The target is a carrier domain-containing protein from Actinokineospora.

Target sequence: MSGVPGGARTIEAVTRFVLERFLPDVPADELDPDLDLVAAGVLDSLGVLRLLTWLQDTYDVPAHEVDLVELRSVRAVARLAETPVRAG

Starting nanobody, numbered sequentially along the chain: EVQLQESGGGLVQAGGSLRLSCAASGRTSSIPVMGWFRQAPGKEREFVAEIDWNGDKKYYADSVKGRFTISRDNAKNTVYLQMNSLKPEDTAVYYCAALVFSSQFSVYWGQGTQVTVSS

The predicted pose of the binder on its target:
């Protein structure tokens, strides 16, 4: 929450990814970073593959260590993206 | 653990067709999502197509809509990509991907198959 370095820029990048792939008609300032993407029907199993691949390719997040709760909101995804690469 | 093996790549003239296959083996009773990504030299890996277990939901990148068709045969644990009306910009290594979920998500990748479209 507070004190996350670069968090606003990471939230902006994740927001852009979600909007471009899942919600192309929604303005960036109207996507609540705490919205539950699964409950809202935005993120389904097809979306998870695309999101995990993007996280791996862009932020070196190891996909095999990600829980569903870490993908449920833009803020959670941003926190995951800022986590140091884990030894696998 | 899931192992993925792509096949069907090759050299083809523009306007031609190829069918890629990806056979899955290993310790899984089902694979909720399978898909295809591609990477051209010097470019980032990009999404091509994906399909859910039942084949009810399919999603395609805009650049391939209307030309590529994804399908799967669960009896063979195989996903297919039918590529029609190929263009030189489709030239890339094509990778099969599989998403598996148990307690955590896992994404498995094949080694890739080269597709080269000559003008």
């Amino acid at each position: 929450m507070s004190g996350v370095p670069g968090g606003a820029r990471t939230i902006e990048a994740v927001t852009r990814f979600v909007l471009e792939r899942f919600l192309p008609d929604v303005p960036a300032d109207e996507l609540d970073p705490d919205l539950d993407l699964v409950a809202a029907g935005v993120l389904d199993s097809l979306g998870v593959l695309r999101l995990l691949t993007w996280l791996q390719d862009t932020y070196d997040v190891p996909a095999h260590e990600v829980d569903l709760v870490e993908l449920r909101s833009v803020r959670a995804v941003a926190r995951l993206a800022e986590t140091p690469v884990r030894a696998g | 653990e899931v192992q993925l093996q792509e096949s069907g790549g090759g050299l083809v003239q523009a306007g031609g067709s190829l069918r890629l296959s990806c056979a899955a083996s290993g310790r899984t009773s089902s694979i909720p999502v399978m898909g295809w990504f591609r990477q051209a030299p010097g470019k980032e890996r990009e999404f091509v197509a994906e399909i859910d277990w039942n084949g009810d939901k399919k999603y395609y990148a805009d650049s391939v809509k209307g030309r590529f068709t994804i399908s799967r045969d669960n009896a063979k644990n195989t996903v297919y990509l039918q590529m029609n009306s190929l263009k030189p910009e489709d030239t890339a290594v094509y990778y099969c991907a599989a998403l598996v979920f148990s307690s955590q998500f896992s994404v498995y990748w094949g080694q890739g198959t080269q597709v080269t479209v000559s003008s």

All structures and effects on binding described here are computed predictions, not laboratory measurements.

The first trial makes F105N in the binder's CDR3, where F105 packs against target V48, L52, V66, D67, L68 and L71 and hydrogen-bonds to V66, backbone to backbone. From what the model says, F105N likely diminishes binding greatly, so the starting nanobody remains the working design. The variant cannot be placed reliably on the target. A small polar amide is probably poor cover for this largely hydrophobic patch.

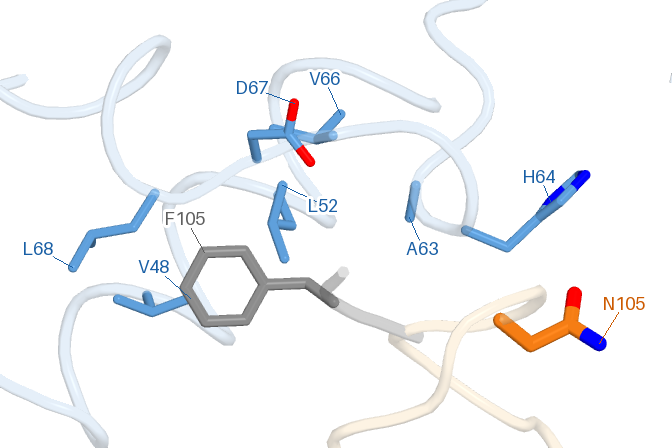
F105N overlaid on the earlier pose near target V48, L52, V66 and L68, with the old side chain gray, the new one orange and target residues blue. Each close-up shows one of several predicted models, with close polar atoms joined by dashes; some don't hold up in repeat predictions, and the text doesn't count them.

Trial 2 makes L99V, shortening a CDR3 leucine that rests on target V48 and L49. Computed against the working design, the outcome is strongly negative for binding, and L99 stays. No dependable complex emerges. Valine is still hydrophobic, so the likely problem is its shorter reach or its branching close to the backbone.

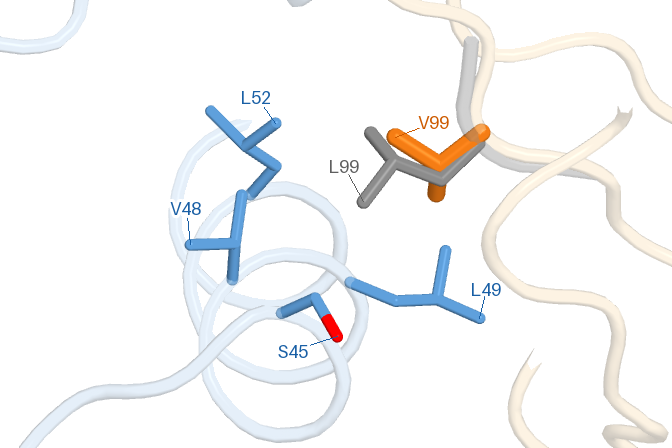
L99V overlaid on the earlier pose, beside target S45, V48, L49 and L52.

Trial 3 makes F105I, returning to the ring that covers the target patch around V48, L52 and L68. With this mutation, the working design is predicted to be outperformed as a binder, and F105I is carried forward. I105 keeps target V48, L52, V66 and L68, gives up D67 and L71, and pairs its backbone with E65 as well as V66. Binder R45, L99 and Q104 gain packing on target D57, S45 and V66 respectively, while binder V107 stops packing on A63. A compact, strand-favoring hydrophobe may let the two backbones settle together more closely.

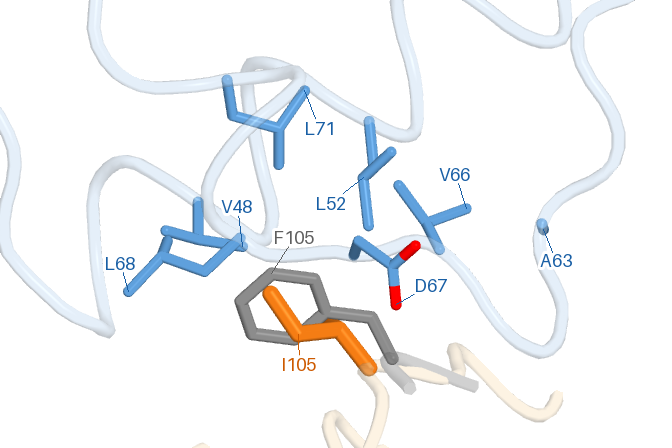
F105I among target V48, L52, V66, D67, L68 and L71.

Trial 4 makes V33I in CDR1, where valine touches S45, L46 and L49 on a target helix. Taken alone, the V33I variant may well bind less tightly than the working design, according to the prediction, and is set aside. Isoleucine touches the same residues, so the contacts do not explain the loss; its extra carbon may crowd a site that is already filled.

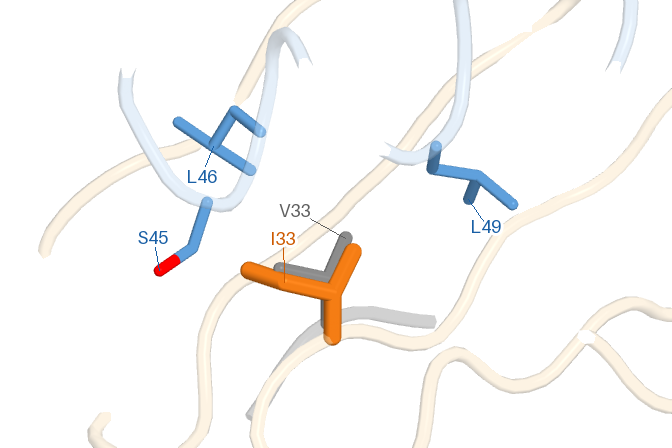
V33I against target S45, L46 and L49.

Trial 5 makes S106A in CDR3. The serine lies against target H64 and hydrogen-bonds to the backbone of target E65. As for this mutation, the nanobody ends up binding worse in the model, and S106 stays. Alanine still meets H64 but lacks the hydrogen bond, and binder Q104 loses its packing on target V66. The hydroxyl probably helps fasten CDR3 to this target loop.

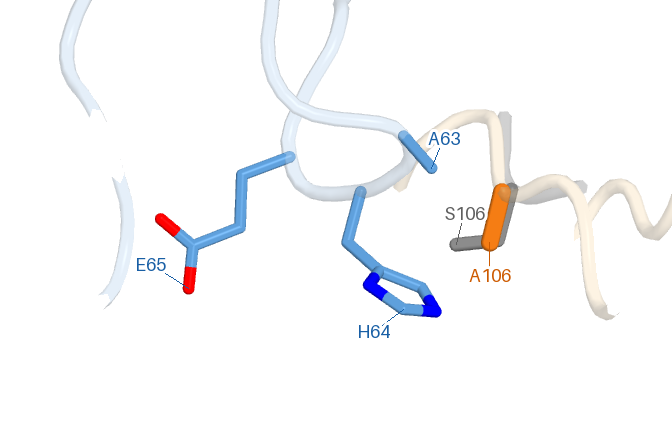
S106A beside target A63, H64 and E65.

Trial 6 makes G35S at a CDR1 glycine that only grazes target L49. The mutation leaves the binder's predicted hold on the target far looser, and G35 is retained. The model finds no convincing binding arrangement. There may be no room for a side chain here, either against L49 or within the nanobody itself.

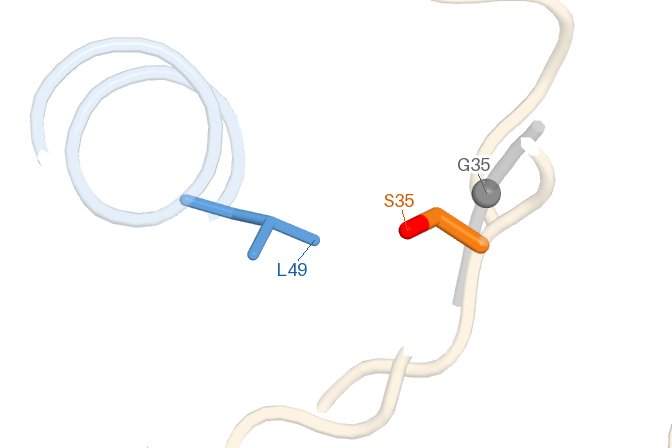
G35S next to target L49.

Trial 7 makes K57F in CDR2. The lysine leans on target L46 and, in the starting complex, also forms a salt bridge with target D44. The model indicates that K57F likely weakens binding a great deal, so it is dropped. The ring hardly reaches L46, and binder Y59 shifts from target R50 to L46. Binder R45 also loses its packing on target D57, and binder S106 its hydrogen bond to E65. A flexible, positive side chain seems better suited to a site near an aspartate.

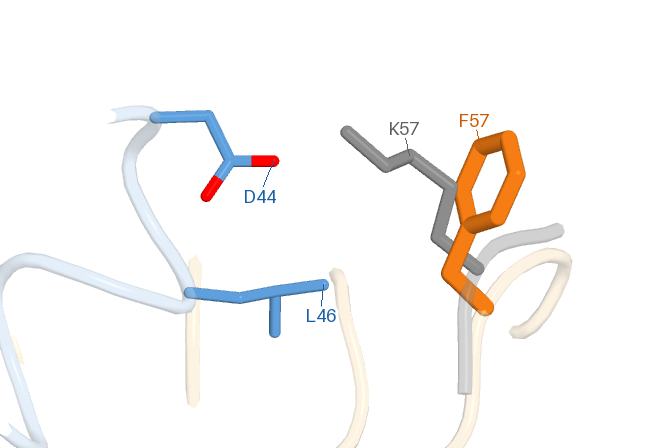
K57F near target D44 and L46.

Trial 8 combines G35I and Y59D. Binder G35 skims target L49, while Y59 in CDR2 lies against target R50. The computed outcome relative to the working design is heavily negative for binding, and neither mutation is kept. There is no trustworthy pose to inspect. Crowding at position 35 would agree with G35S, and removing the ring beside R50 may also hurt, but this trial cannot separate the effects.

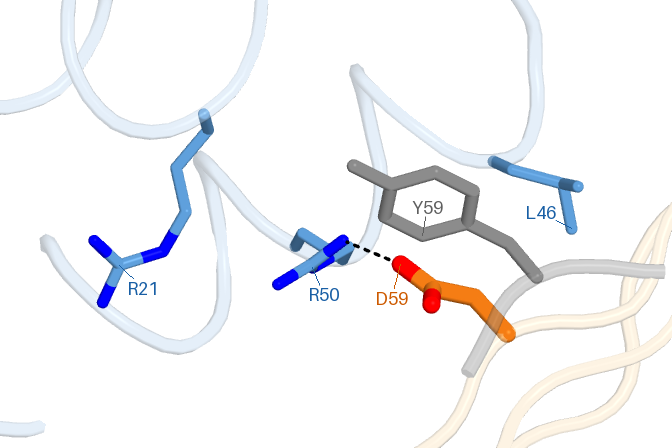
Y59D with target R21, L46 and R50.

Trial 9 makes Q104N in CDR3. The glutamine packs against target E65 and V66 and hydrogen-bonds to D67 and the E65 backbone. If Q104N goes ahead, the working design is expected to be roughly matched as a binder, so Q104 stays. Asparagine retains only the packing on E65, which suggests that the lost hydrogen bonds add little, perhaps because water can replace them.

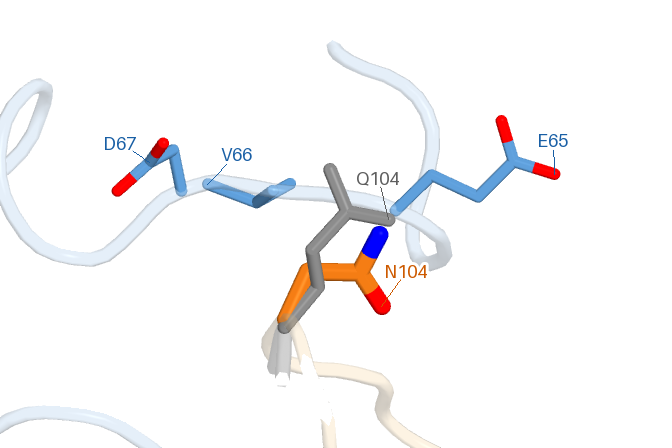
Q104N alongside target E65, V66 and D67.

Trial 10 makes A97M at the base of CDR3, where alanine touches target L49. On its own, the modelled A97M variant may well bind far less tightly than the working design, and it is not adopted. Its position on the target is left uncertain. Methionine probably overfills a space that accommodates a methyl group.

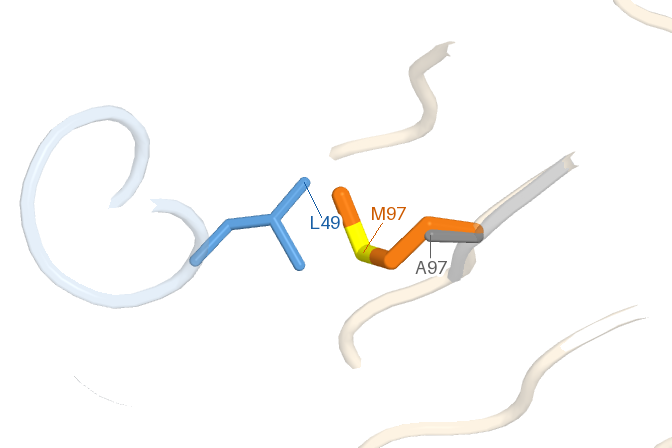
A97M overlaid on the earlier pose, next to target L49.

Trial 11 makes E50Y in CDR2. Binder E50 packs against target L46 and R50 and forms a salt bridge with that arginine. With E50Y, the nanobody ends up with much worse predicted binding, and the glutamate stays. Tyrosine keeps target L46 and hydrogen-bonds to target S45, but the salt bridge is gone. Binder V33 loses target L46 and L49, and binder F47 moves from target R50 to L46. The new bond apparently cannot repay the lost charge pairing and disturbed packing.

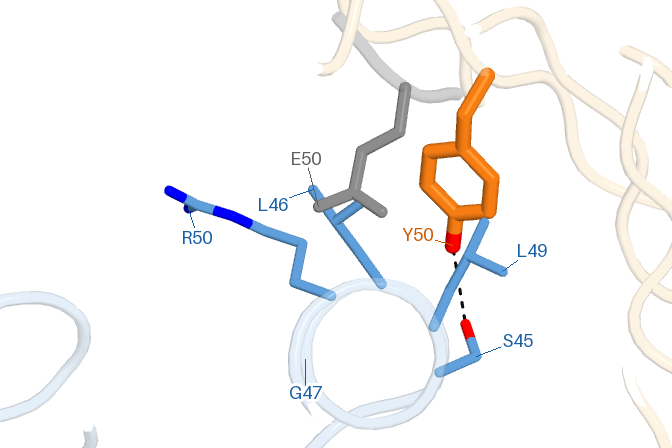
E50Y among target S45, L46, L49 and R50.

Trial 12 combines I105P and V107L in CDR3. Binder I105 covers target V48, L52, V66 and L68 and pairs with the backbone of E65 and V66; binder V107 touches target L49 and L52 and pairs with the backbone of A63. Together the mutations leave the modelled hold looser, and the pair is rejected. P105 loses V48 and its backbone bonds, and L107 packs only on A63. Binder R45, A97 and L99 also shed contacts, although binder F101 reaches target V48 and L68 and binder Q104 bonds to the target H64 backbone. Proline has no amide hydrogen to donate, which could disrupt the pairing, but neither mutation is isolated here.

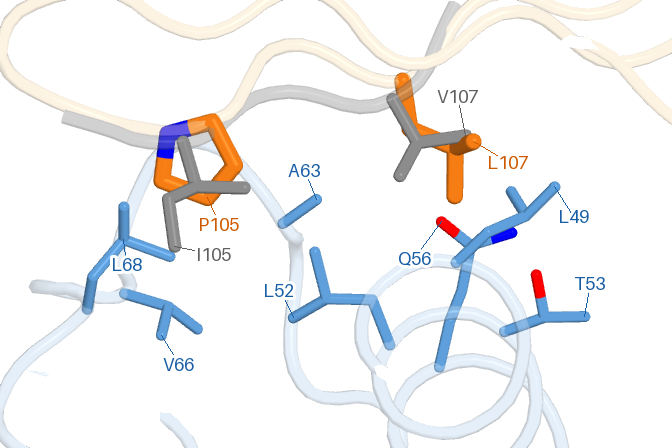
I105P and V107L near target L49, L52, A63, V66 and L68.

Trial 13 makes I105K, replacing the isoleucine that sits on target V48, L52, V66 and L68. Going by the model, I105K likely reduces binding sharply, and I105 stays. No reliable complex is obtained. Burying a charge among these hydrophobic residues is probably costly, in line with the result for polar asparagine.

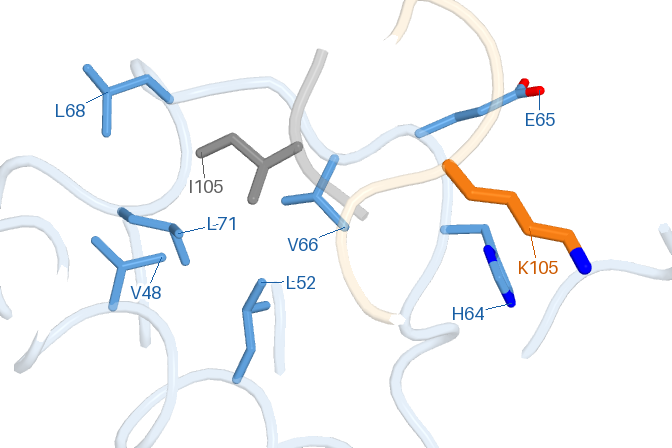
I105K overlaid on the earlier pose, among target V48, L52, V66 and L68.

Trial 14 makes V107L by itself, at the valine that touches target L49 and L52 and bonds to the A63 backbone. Computed against the working design, the outcome is positive for binding, and V107L joins F105I. Leucine keeps L52 and the backbone bond while trading L49 for packing on target T53 and A63. Binder R45, A97 and L99 lose packing on target D57, L49 and S45 respectively. The longer side chain probably fits better between the target's helix and loop. This also points to proline as the liability in trial 12.

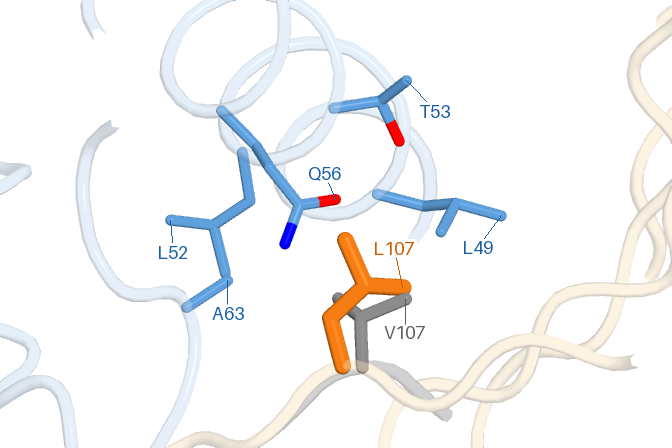
V107L among target L49, L52, T53, Q56 and A63.

Trial 15 combines V33N and G35I in CDR1, where V33 meets target S45, L46 and L49 and G35 brushes L49. If both go ahead, the working design is predicted to be by far the better binder, so it stands. The variant has no well-defined pose. Polarity against the target leucines and bulk at position 35 are both plausible causes.

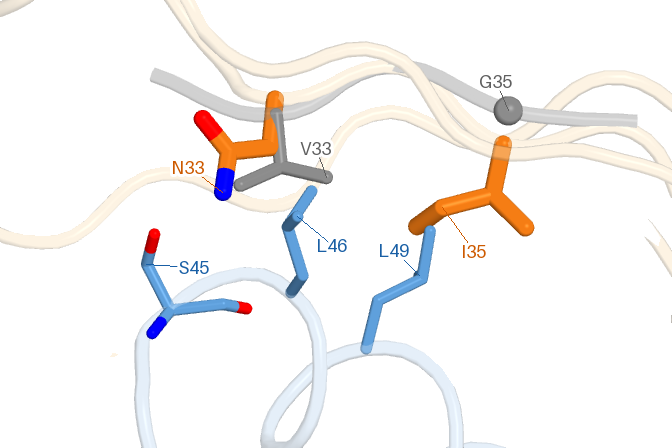
V33N and G35I overlaid on the earlier pose, facing target S45, L46 and L49.

Trial 16 makes S106Q at the binder serine that hydrogen-bonds to the backbone of target E65. Taken alone, this variant may well bind less tightly than the working design in the model, and S106 remains. Glutamine makes only glancing contact with target A63 and H64, and binder I105 also loses its backbone bond to E65. Together with S106A, this suggests that the site needs a hydrogen-bonding group on a short side chain.

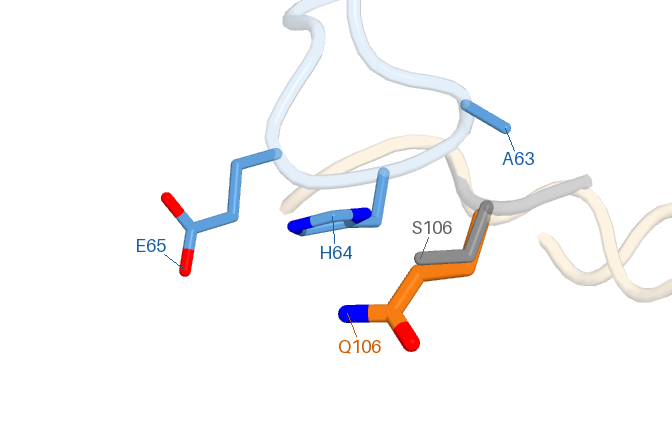
S106Q beside target A63, H64 and E65.

Trial 17 makes L99D at the CDR3 leucine lying on target V48 and L49. In this case the nanobody is predicted to end up binding much worse, and L99 is kept. The model cannot settle on a complex. Aspartate, like valine, probably falls short of the helix, and it also brings a charge to a nonpolar surface.

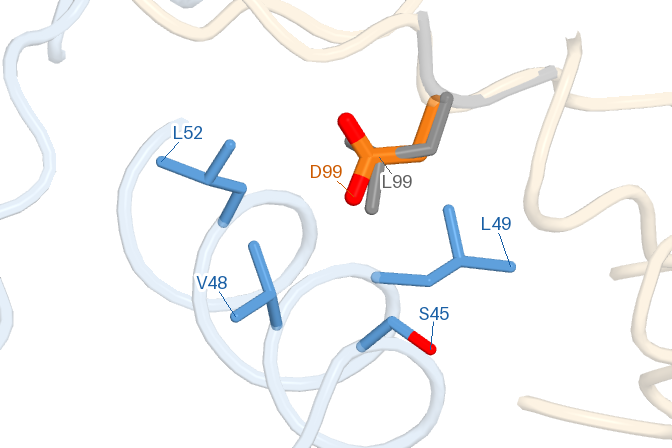
L99D overlaid on the earlier pose, beside target S45, V48, L49 and L52.

Trial 18 combines P32E and Q104R. P32 in CDR1 has no steady contact with the target, while binder Q104 packs against target E65 and V66 and hydrogen-bonds to D67 and the E65 backbone. The pair leaves the predicted hold tighter, and both mutations enter the working design. E32 likewise makes no lasting contact, and R104 lies against E65 and D67 without the former hydrogen bonds. A positive charge near these acidic residues may help, but no salt bridge appears, and neither mutation can be credited separately.

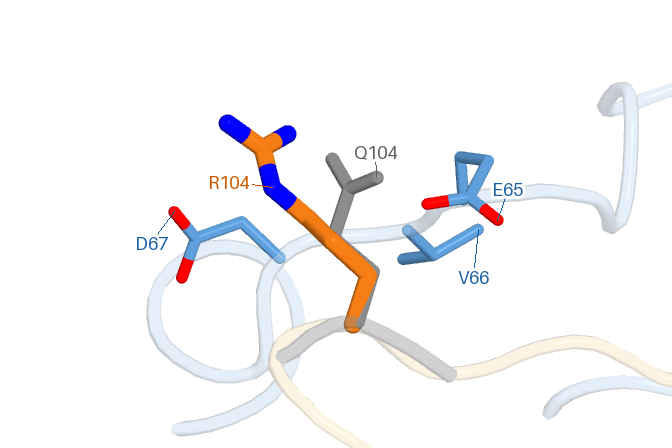
Q104R alongside target E65, V66 and D67.

Trial 19 makes L107W. The binder leucine packs against target L52, T53 and A63 and pairs with the A63 backbone. From what the model says, L107W likely diminishes binding, and L107 stays. Tryptophan touches target L52 and A63 through V66, hydrogen-bonds to Q56 and moves its backbone bond to H64. Binder A97 regains target L49, but binder I105 loses target V48, and both I105 and S106 lose their bonds to target E65. The large ring seems to win its contacts by displacing its neighbors.

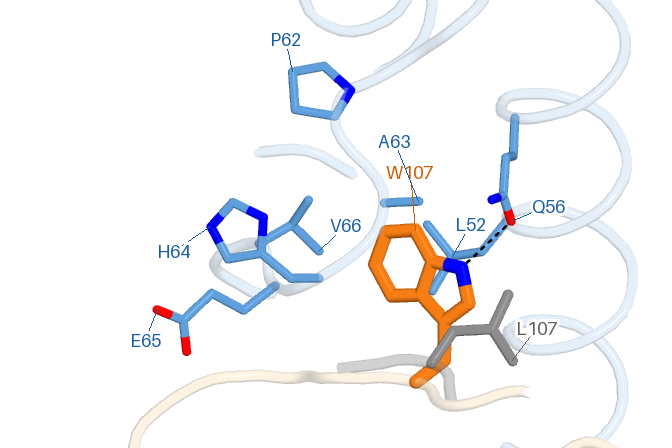
L107W among target L52, Q56, A63, H64, E65 and V66.

The best design overall carries P32E, Q104R, F105I and V107L, and is predicted to bind far better than the starting nanobody, with a confidently modelled interface.

Final sequence: EVQLQESGGGLVQAGGSLRLSCAASGRTSSIEVMGWFRQAPGKEREFVAEIDWNGDKKYYADSVKGRFTISRDNAKNTVYLQMNSLKPEDTAVYYCAALVFSSRISLYWGQGTQVTVSS

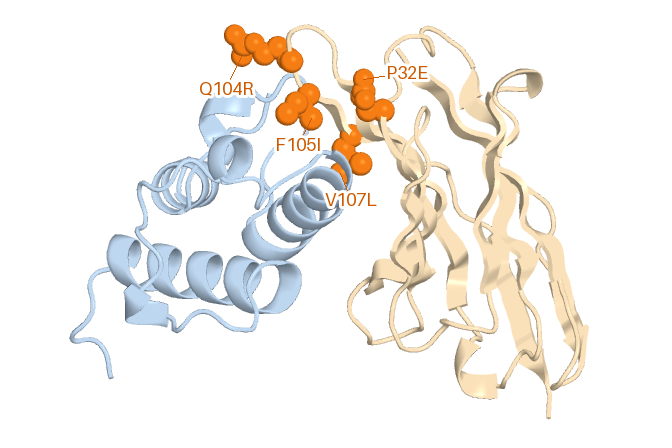
The final complex, with the target pale blue, the binder pale orange and the side chains that differ from the start as orange spheres.

The predictions favor a binder that covers the target's hydrophobic surface around V48, L49, L52 and L68 while pairing its CDR3 backbone with the target loop from A63 to V66. Fit matters as much as hydrophobicity: the preferred binder residues are valine at 33, leucine at 99, isoleucine at 105 and leucine at 107, with serine at 106 bonding to the loop.

Around this core, the favored design has salt bridges from binder E50, K57 and R45 to target R50, D44 and D57 respectively. Binder F47 and Y59 also rest on target R50, and binder F37 and W109 on target T53, although none of these aromatics, nor R45, is tested alone. Binder position 104 is more permissive, with arginine favored in combination with E32.

The predictions argue against polar or charged residues at binder positions 99 and 105, proline in the paired backbone, shortening L99, and aromatic replacements for E50 or K57. They also disfavor added bulk at 33, 35, 97 and 106, and a side chain as large as tryptophan at 107, even when it touches more of the target.